Notes on a minibinder for LolB

A tryptophan on a beta strand marks this site on LolB, the outer-membrane lipoprotein of Pseudomonadota. The site also takes in arginines and lysines on the strands and a loop bearing proline and isoleucine. All structures and outcomes here are computed predictions, and none has been tested by experiment.

Target sequence: MKQFKSLALIATVGLSIAACSAQKSIAPEAIVAVSKPQTTTPTLSPWERRQLKMGAMQSWDMTGRAALKFNGDGWTFGLNWLQKNKQQYVLQIKNPITGTVLAQLEQSPGKAVLKAQGKVHQGADAERLLEDQMRVKMPVNGMPYWVRGVMAPQYALGKVKLDAAGRPTQITQEGWVIDYSQYQDGDFAALPGKVNISRQQDKVNVRILAKKWQVR

Starting minibinder, 91 residues: LKLDYSSPESLTSSLSSTLSSLSPEGKEKVKKIYDKIFPGEMMQYDSDDFDDSDDEDKILHTFAKYIVEKKGNSPKGKKFLELVQKFLDSQ

Predicted structure:
Amino acid sequence: MKQFKSLALIATVGLSIAACSAQKSIAPEAIVAVSKPQTTTPTLSPWERRQLKMGAMQSWDMTGRAALKFNGDGWTFGLNWLQKNKQQYVLQIKNPITGTVLAQLEQSPGKAVLKAQGKVHQGADAERLLEDQMRVKMPVNGMPYWVRGVMAPQYALGKVKLDAAGRPTQITQEGWVIDYSQYQDGDFAALPGKVNISRQQDKVNVRILAKKWQVR
Amino acid sequence: LKLDYSSPESLTSSLSSTLSSLSPEGKEKVKKIYDKIFPGEMMQYDSDDFDDSDDEDKILHTFAKYIVEKKGNSPKGKKFLELVQKFLDSQ
């Protein structure tokens, strides 16, 4: 016993909704409304908008504490990251109690410089230089993006798990697993407060507590 | 105040308490003693001990635990504790 009045119910739908299917208001009869061109939903998801907005940041600072685990040994240190632009950064590793700078890593186009223990080492890129001098695979080429909660654009697309605001709770890229928590606020573009970067096969885990962000 | 050597736990607690009670100048003196004894050394930790708090008392307790557990039997660790005690005695 279907009344095709169901058609009429659907016809009030001109109330189609930015969240799209959130409102299935009951359709009244048969006025074909030219609905306003909607409030278009954005053509991009919140995650896609984050990737564009946060991936376009060129200049920022992060101050915090970090822990490195490698081959079962662990170290804790203060961390100061100065991103000058997409291709240049300075990373300071500090004693977490005294604040004394223990090491400084600088990356610029075609050049990396590591200053530690009164010695200076140079190479073409920071990740290679760290591997050559420490014989460990540190993800410093991906970290400028991963610490901000976006995928690194120079690598193949990875996987992402998202919260309700479209922010990553986990990124997997290049075999690295990056876990996120303690975002500054509820915004889709919020910066994370806690970042854990690991790759099991390399026995490397870097945990970062980001105390302060400054975006220029 | 006096460092309590009766056990590792007592030494950790007395060092942590003492550091928390120091003036900013006293804390700076201890930092200088540390940097003189352990120049350029990164602070080791067990992976289960990472403290994600900014609470100064918890940070100082972690530092005291590090000194006692990782450095306490070493000549440098003993010298550090000796110099800290001498500084405390001069106050």

Of the residues discussed, those numbered 63 or lower belong to the binder, and those from 64 upward to the target. At the start, the binder's loop from Met42 to Tyr45 runs along the target strand carrying Trp75. Helix 3 faces the region around Arg65 and Arg207, while helices 2 and 4 meet the target loop at Ile97 and Thr98. Each step is made on the best design so far and compared with it.

Step 1 swaps Met42 to Asp and Gln44 to Gly, and the design comes out far behind in the prediction. Met42 lay against Trp75, Phe77 and Leu102, and Gln44 against Trp75. The variant cannot be placed reliably, so its contacts are unknown. A charge on this hydrophobic patch and a more flexible loop are both plausible costs.

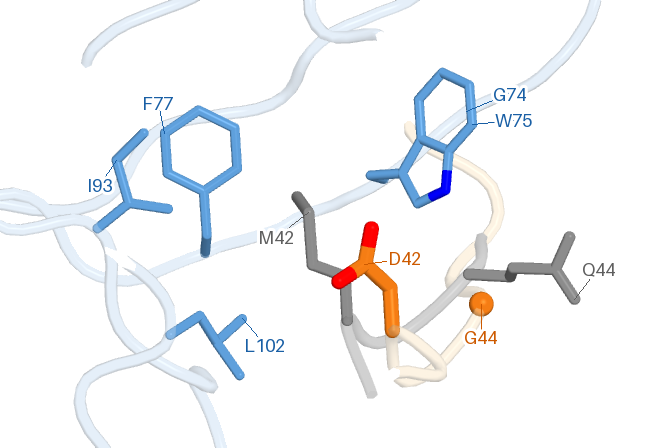
Met42 to Asp and Gln44 to Gly, with old side chains gray, new ones orange, and target residues including Trp75, Phe77 and Leu102 blue. Throughout, dashed lines are the polar contacts of just the one model drawn; the text goes by what most predictions agree on, which may be fewer bonds.

Step 2 changes Asp51 to Leu in helix 3, giving a far better predicted binder, which is carried forward. Aspartate made a backbone hydrogen bond to Arg65, whereas leucine rests against Arg65, Ala66, Arg207, Ile208 and Leu209. Despite the nearby positive charges, this spot seems to suit a hydrophobic group, probably because the arginine stems and their neighbours offer a nonpolar surface.

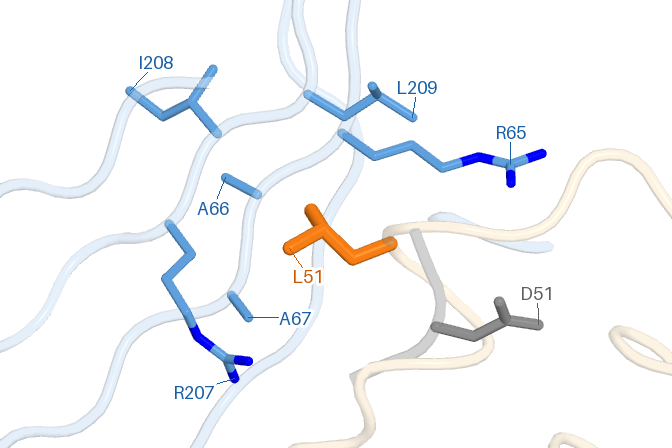
Asp51 to Leu, with target Arg65, Ala66, Arg207 and Leu209.

Step 3 swaps Met42 to Phe and Leu51 to Phe. The predicted effect is positive, and both are kept. In the loop, Phe42 retains Phe77 and Leu102 and trades Trp75 and Met134 for Ile93 and Ala103. Phe51 keeps leucine's partners, adding Ala67 and a backbone hydrogen bond to Arg65. Either ring may cover nonpolar surface more fully, but their contributions cannot be separated.

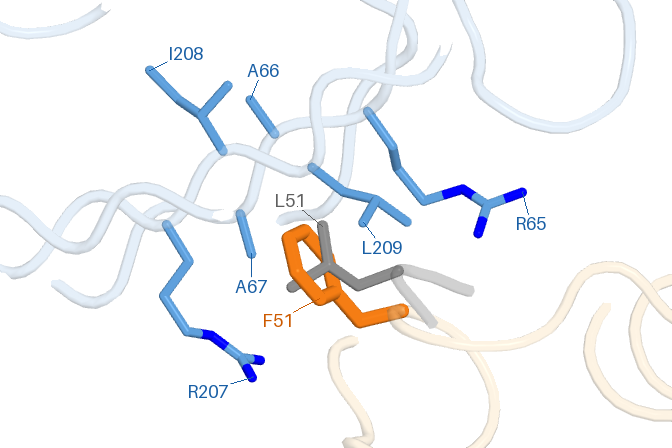
Leu51 to Phe, with target Arg65, Ala67, Arg207 and Leu209.

In step 4, Phe42 to His and Tyr45 to Glu give a far poorer predicted binder. His42 still touches Phe77 and Leu102 but misses Ile93 and Ala103. Glu45 bonds through the backbone to Thr76, without tyrosine's link to Gly74. A smaller, more polar ring probably suits the hydrophobic patch less well, though the new charge at 45 may also matter.

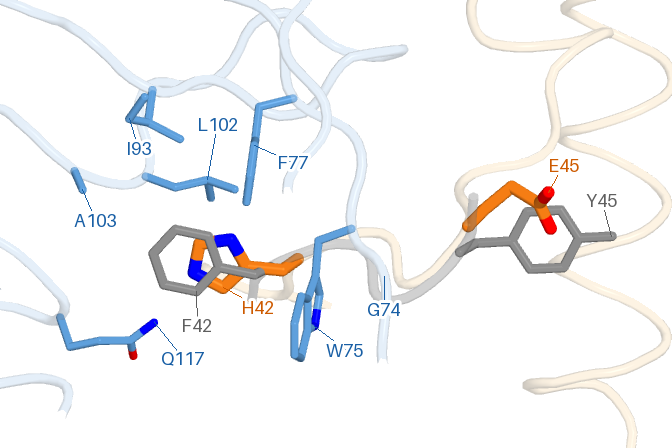
Phe42 to His and Tyr45 to Glu, with target Gly74, Phe77, Ile93 and Leu102.

Step 5 pairs Asp46 to Gly with Phe50 to Trp, and the design is predicted to bind more weakly. Gly46 gives up a salt bridge to Arg207 and only grazes the Trp75 strand. Trp50 repeats phenylalanine's contacts with Arg65, Thr76, Pro96 and Ile97, so the larger ring seems to offer nothing in return. Phe42 also slips off Phe77 and Ala103.

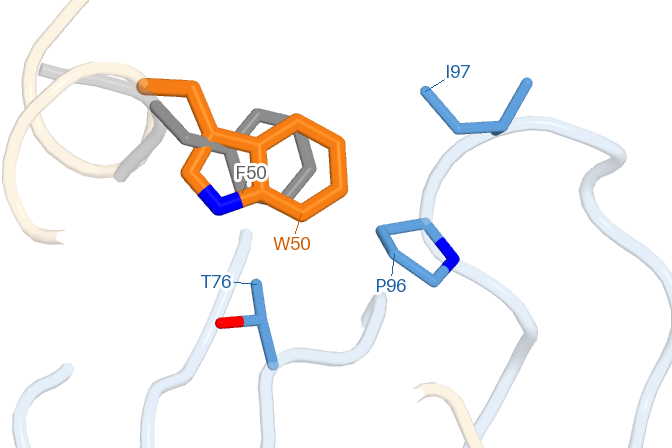
Phe50 to Trp, with target Thr76, Pro96 and Ile97.

Step 6, Tyr45 to Thr with Phe50 to Asp, comes out behind in the prediction. Thr45 keeps the backbone bond to Gly74 and lies against Trp75 and Thr76. Asp50 merely brushes Arg65, leaving the surface of Thr76, Pro96 and Ile97 that the ring covered. That lost packing is the likelier cost, although neither swap is tested alone.

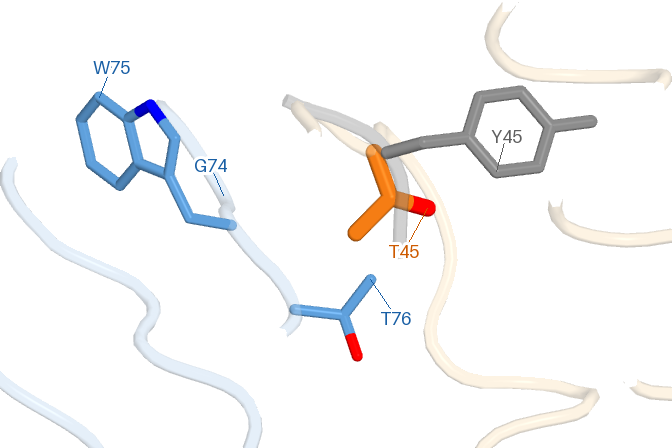
Tyr45 to Thr, with target Gly74, Trp75 and Thr76.

Step 7 swaps Lys31 to Arg and Asp54 to Tyr, with a strongly negative predicted effect. In helix 2, Arg31 touches Thr98 as lysine did. In the loop after helix 3, Tyr54 lies on Leu209 and Lys211 but cannot make aspartate's salt bridge to Lys211. Packing appears to be a poor substitute for that charge pair.

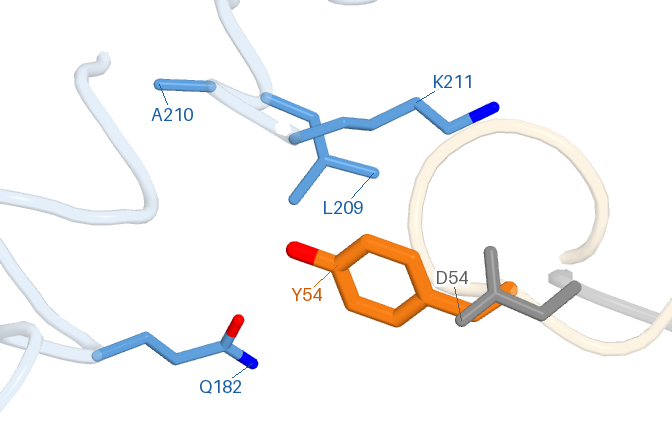
Asp54 to Tyr, with target Leu209, Ala210 and Lys211.

With Glu41 to Arg and Asp54 to Ala, the step 8 design is predicted to bind far more weakly. Position 41 only skims Asn95 and Leu102 either way. Ala54 loses the Lys211 salt bridge and finds no lasting partner, while Phe42 leaves Phe77 and Ala103. Both swaps make the binder more positive, which may be unfavorable against this basic site.

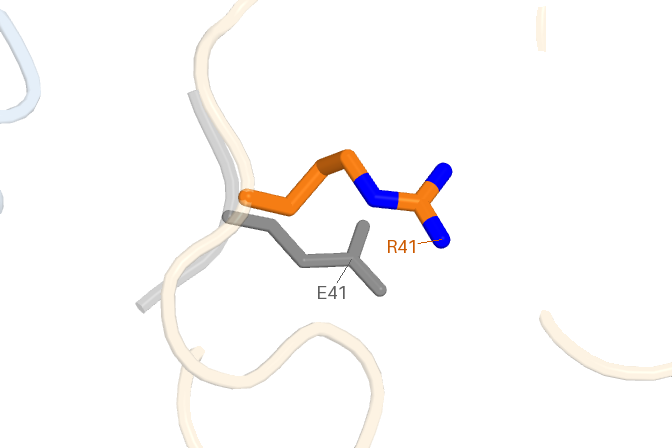
Glu41 to Arg, with no target residue near enough to be drawn.

Step 9 changes Lys31 to Ile and Phe42 to Tyr, yielding a poorer predicted binder. Ile31 still meets Thr98, but nearby Asp35 loses its hydrogen bond to that residue. Tyr42 keeps Phe77 and Leu102 and, like histidine, loses Ile93 and Ala103, suggesting that a polar group fits badly here. The step 3 design remains the best so far.

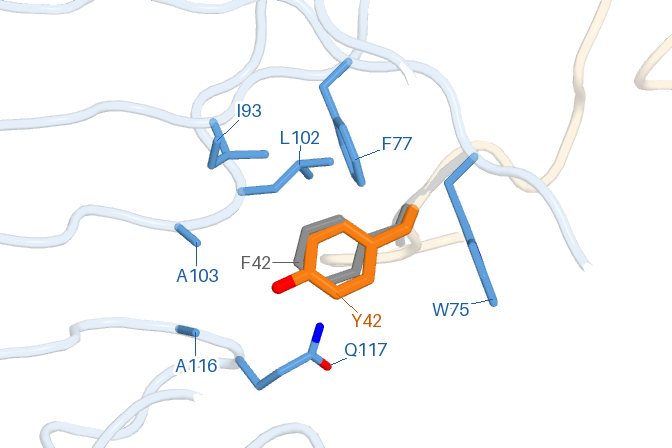
Phe42 to Tyr, with target Phe77, Ile93, Leu102 and Ala103.

Step 10 swaps Tyr45 to Met and Phe51 to Leu. It comes out ahead in the prediction and becomes the best design so far. Met45 drops the backbone bond to Gly74, keeps the one to Thr76, and settles against Thr76, Pro96 and Ile97. Its neighbours gain hydrogen bonds, Met43 to Thr76 and Gln44 to Gly74. Leu51 covers less than the ring did, holding Arg65, Ala66 and Arg207. A better seated loop may explain the gain, but the swaps are not isolated.

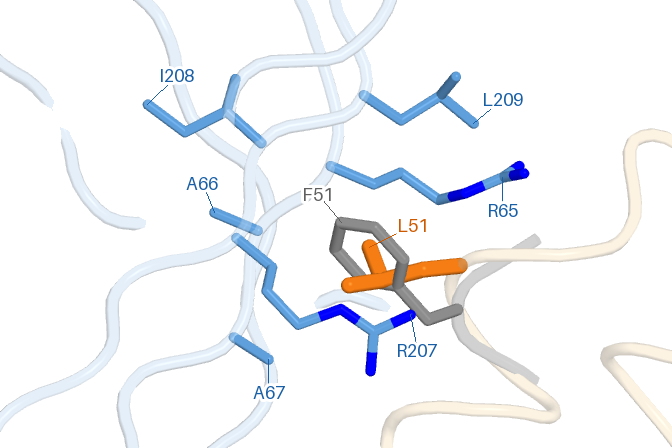
Phe51 to Leu, with target Arg65, Ala66, Arg207 and Leu209.

Step 11, Glu41 to Ser with Asp54 to Trp, falls far behind in the prediction. Position 41 stays at the margin. Asp54 had salt bridges to Arg65 and Lys211, which Trp54 replaces with packing against Gly64, Arg65, Leu209 and Lys211. The hydrogen bonds gained in step 10 disappear too. Again, broader contact does not seem to repay the lost negative charge.

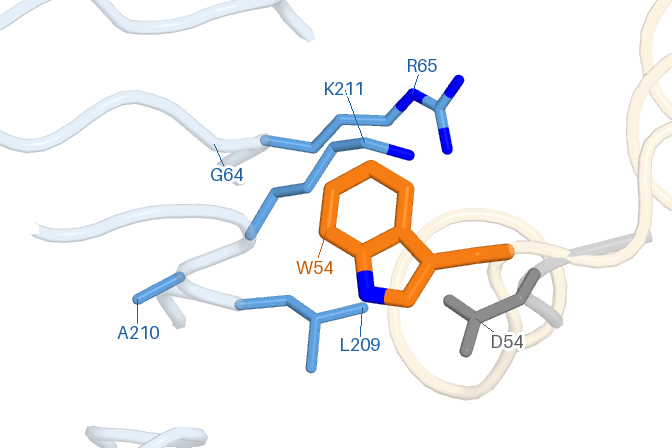
Asp54 to Trp, with target Gly64, Arg65, Leu209 and Lys211.

Step 12 changes Met45 to Asn and Phe63 to Met, and the predicted effect is large and negative. Asn45 hydrogen bonds along Gly74, Trp75 and Thr76 but no longer reaches Pro96 or Ile97, and its neighbours lose their step 10 bonds. In helix 4, Met63 touches Ile97 as phenylalanine did. Thinner hydrophobic cover of the target loop, from either swap, is a possible cause.

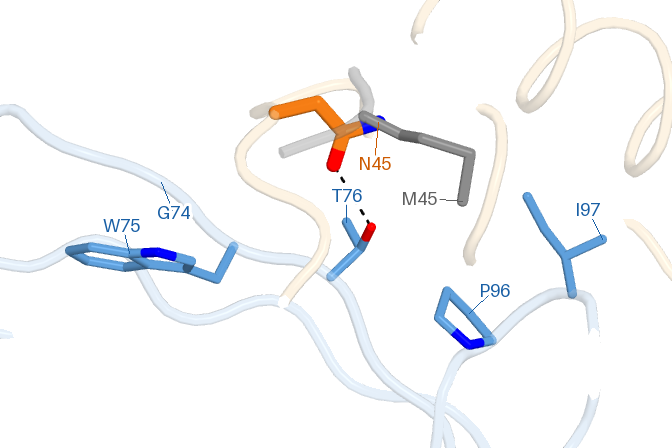
Met45 to Asn, with target Gly74, Thr76, Pro96 and Ile97.

In step 13, Gly40 to Leu and Ile59 to Leu give a design predicted to bind more tightly, and both are retained. The old residues hardly reached the target. Now Leu40, in the loop, leans on Gln117, and Leu59, in helix 4, meets Arg65 and Ile97. Filling gaps at the rim probably outweighs the loss of Asp54's salt bridge to Arg65, though each swap's share is unknown.

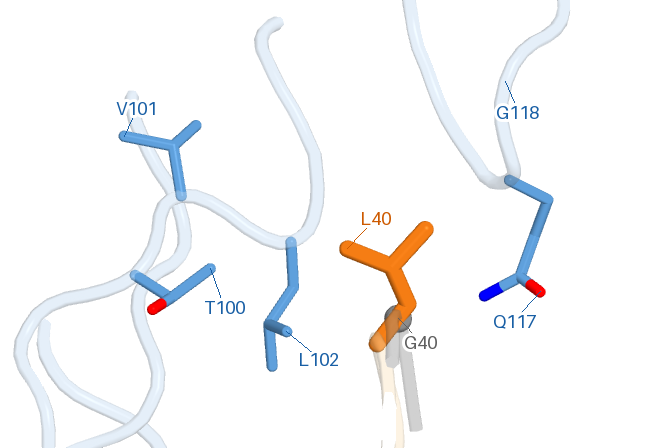
Gly40 to Leu, with target Leu102, Gln117 and Gly118.

Step 14 swaps Asp35 to Gln and Phe42 to Leu, producing a much poorer predicted binder. Gln35 keeps the hydrogen bond to Thr100 but loses the one to Thr98. Leu42 holds Trp75 and Leu102 without reaching Ile93. Hydrophobic character alone may not suffice at 42, or the short aspartate may fit the threonine pair better.

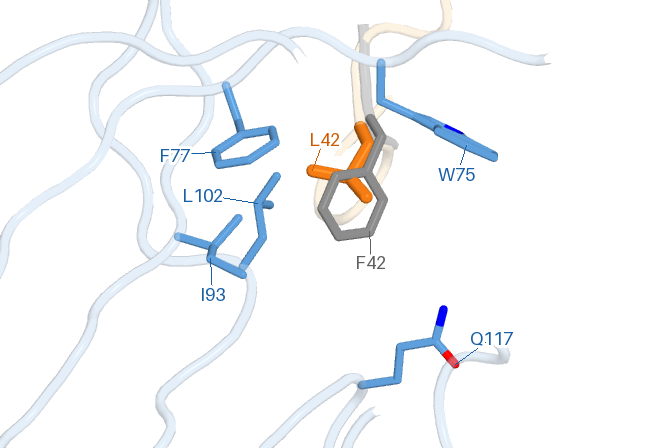
Phe42 to Leu, with target Trp75, Ile93 and Leu102.

Step 15 changes only Met43 to Val, and the predicted effect is negative. Backbone bonding to Thr76 and contact with Pro96 survive, but valine falls short of Ile97. Although Met45 picks up Ile97, Ser47 and Leu51 lose hydrogen bonds to Arg207 and Lys194, respectively. Methionine's length and flexibility appear useful here.

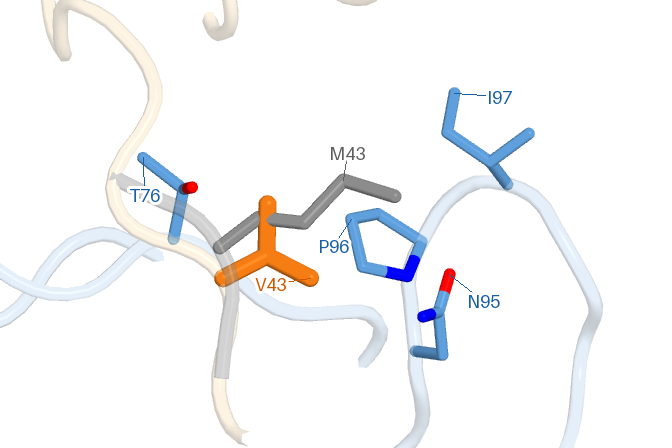
Met43 to Val, with target Thr76, Pro96 and Ile97.

Step 16 combines Leu51 to Phe with Leu59 to Phe and comes out behind in the prediction. Phe51 adds Ala67, Ile208 and Leu209 while losing a backbone bond to Lys194. Phe59 adds Pro96, and Asp54 stops packing against Lys211. The contacts do not clearly explain the result, and since Phe51 was part of a gain in step 3, it cannot simply be blamed.

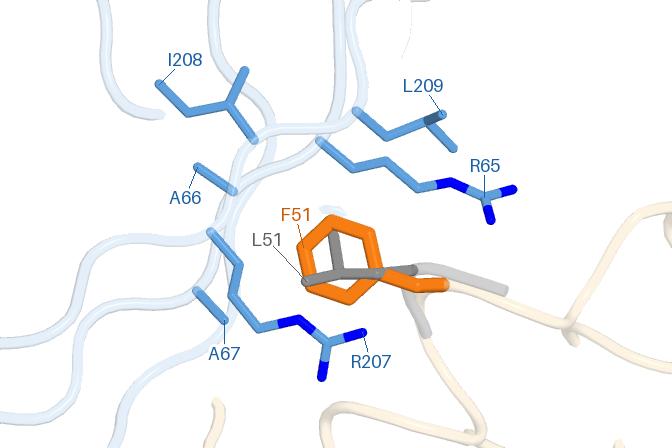
Leu51 to Phe, with target Arg65, Ala67, Ile208 and Leu209.

Step 17 swaps Glu41 to Asp and Phe50 to Ile, and the design is predicted to bind much more weakly. Asp41 keeps the charge and remains peripheral. Ile50 holds Arg65 and Thr76 but loses Phe77 and Pro96, and Phe42 comes off Trp75. The missing ring at 50 is the more likely cause, as it spanned the target's strands and loop.

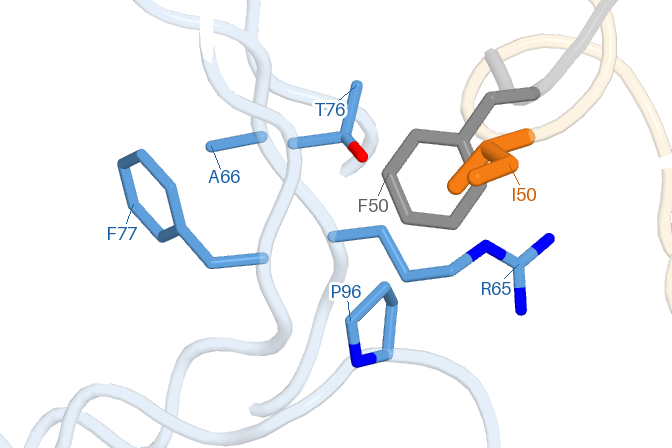
Phe50 to Ile, with target Arg65, Thr76, Phe77 and Pro96.

The best design overall is that of step 13, a far better predicted binder than the start, with a confidently modelled interface. Its net swaps are Gly40 to Leu, Met42 to Phe, Tyr45 to Met, Asp51 to Leu and Ile59 to Leu.

Final sequence: LKLDYSSPESLTSSLSSTLSSLSPEGKEKVKKIYDKIFPLEFMQMDSDDFLDSDDEDKLLHTFAKYIVEKKGNSPKGKKFLELVQKFLDSQ

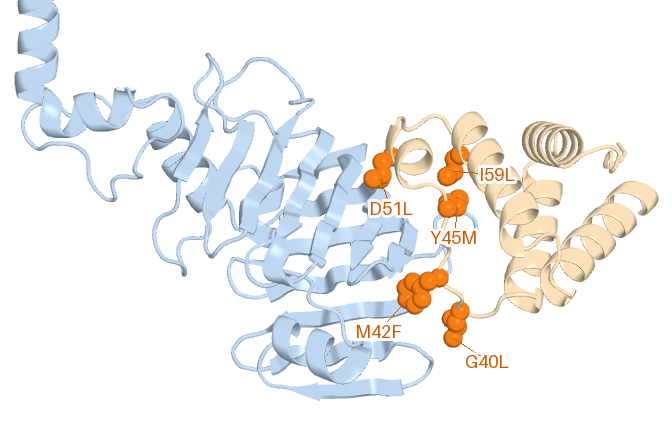
The whole final complex, with the target pale blue, the binder pale orange, and side chains that differ from the start as orange spheres.

The predictions favor a binder whose loop pairs its backbone with the target strand at Thr76, flanked by hydrophobic side chains. The clearest preferences, from single swaps, are leucine over aspartate at 51, against Arg65, Ala66 and Arg207, and methionine over valine at 43, reaching Pro96 and Ile97. Paired swaps suggest phenylalanine at 42 for Ile93 and Leu102, phenylalanine at 50 and methionine at 45 for Thr76 and Pro96, and leucines at 40 and 59 on the rim. They also favor keeping aspartate at 54 beside Lys211 and at 35 beside Thr98 and Thr100. The changes to avoid, by these predictions, are polar residues at 42 or 45, loss of the ring at 42 or 50, and loss of the charge at 54, even for a bulky side chain that touches more of the target.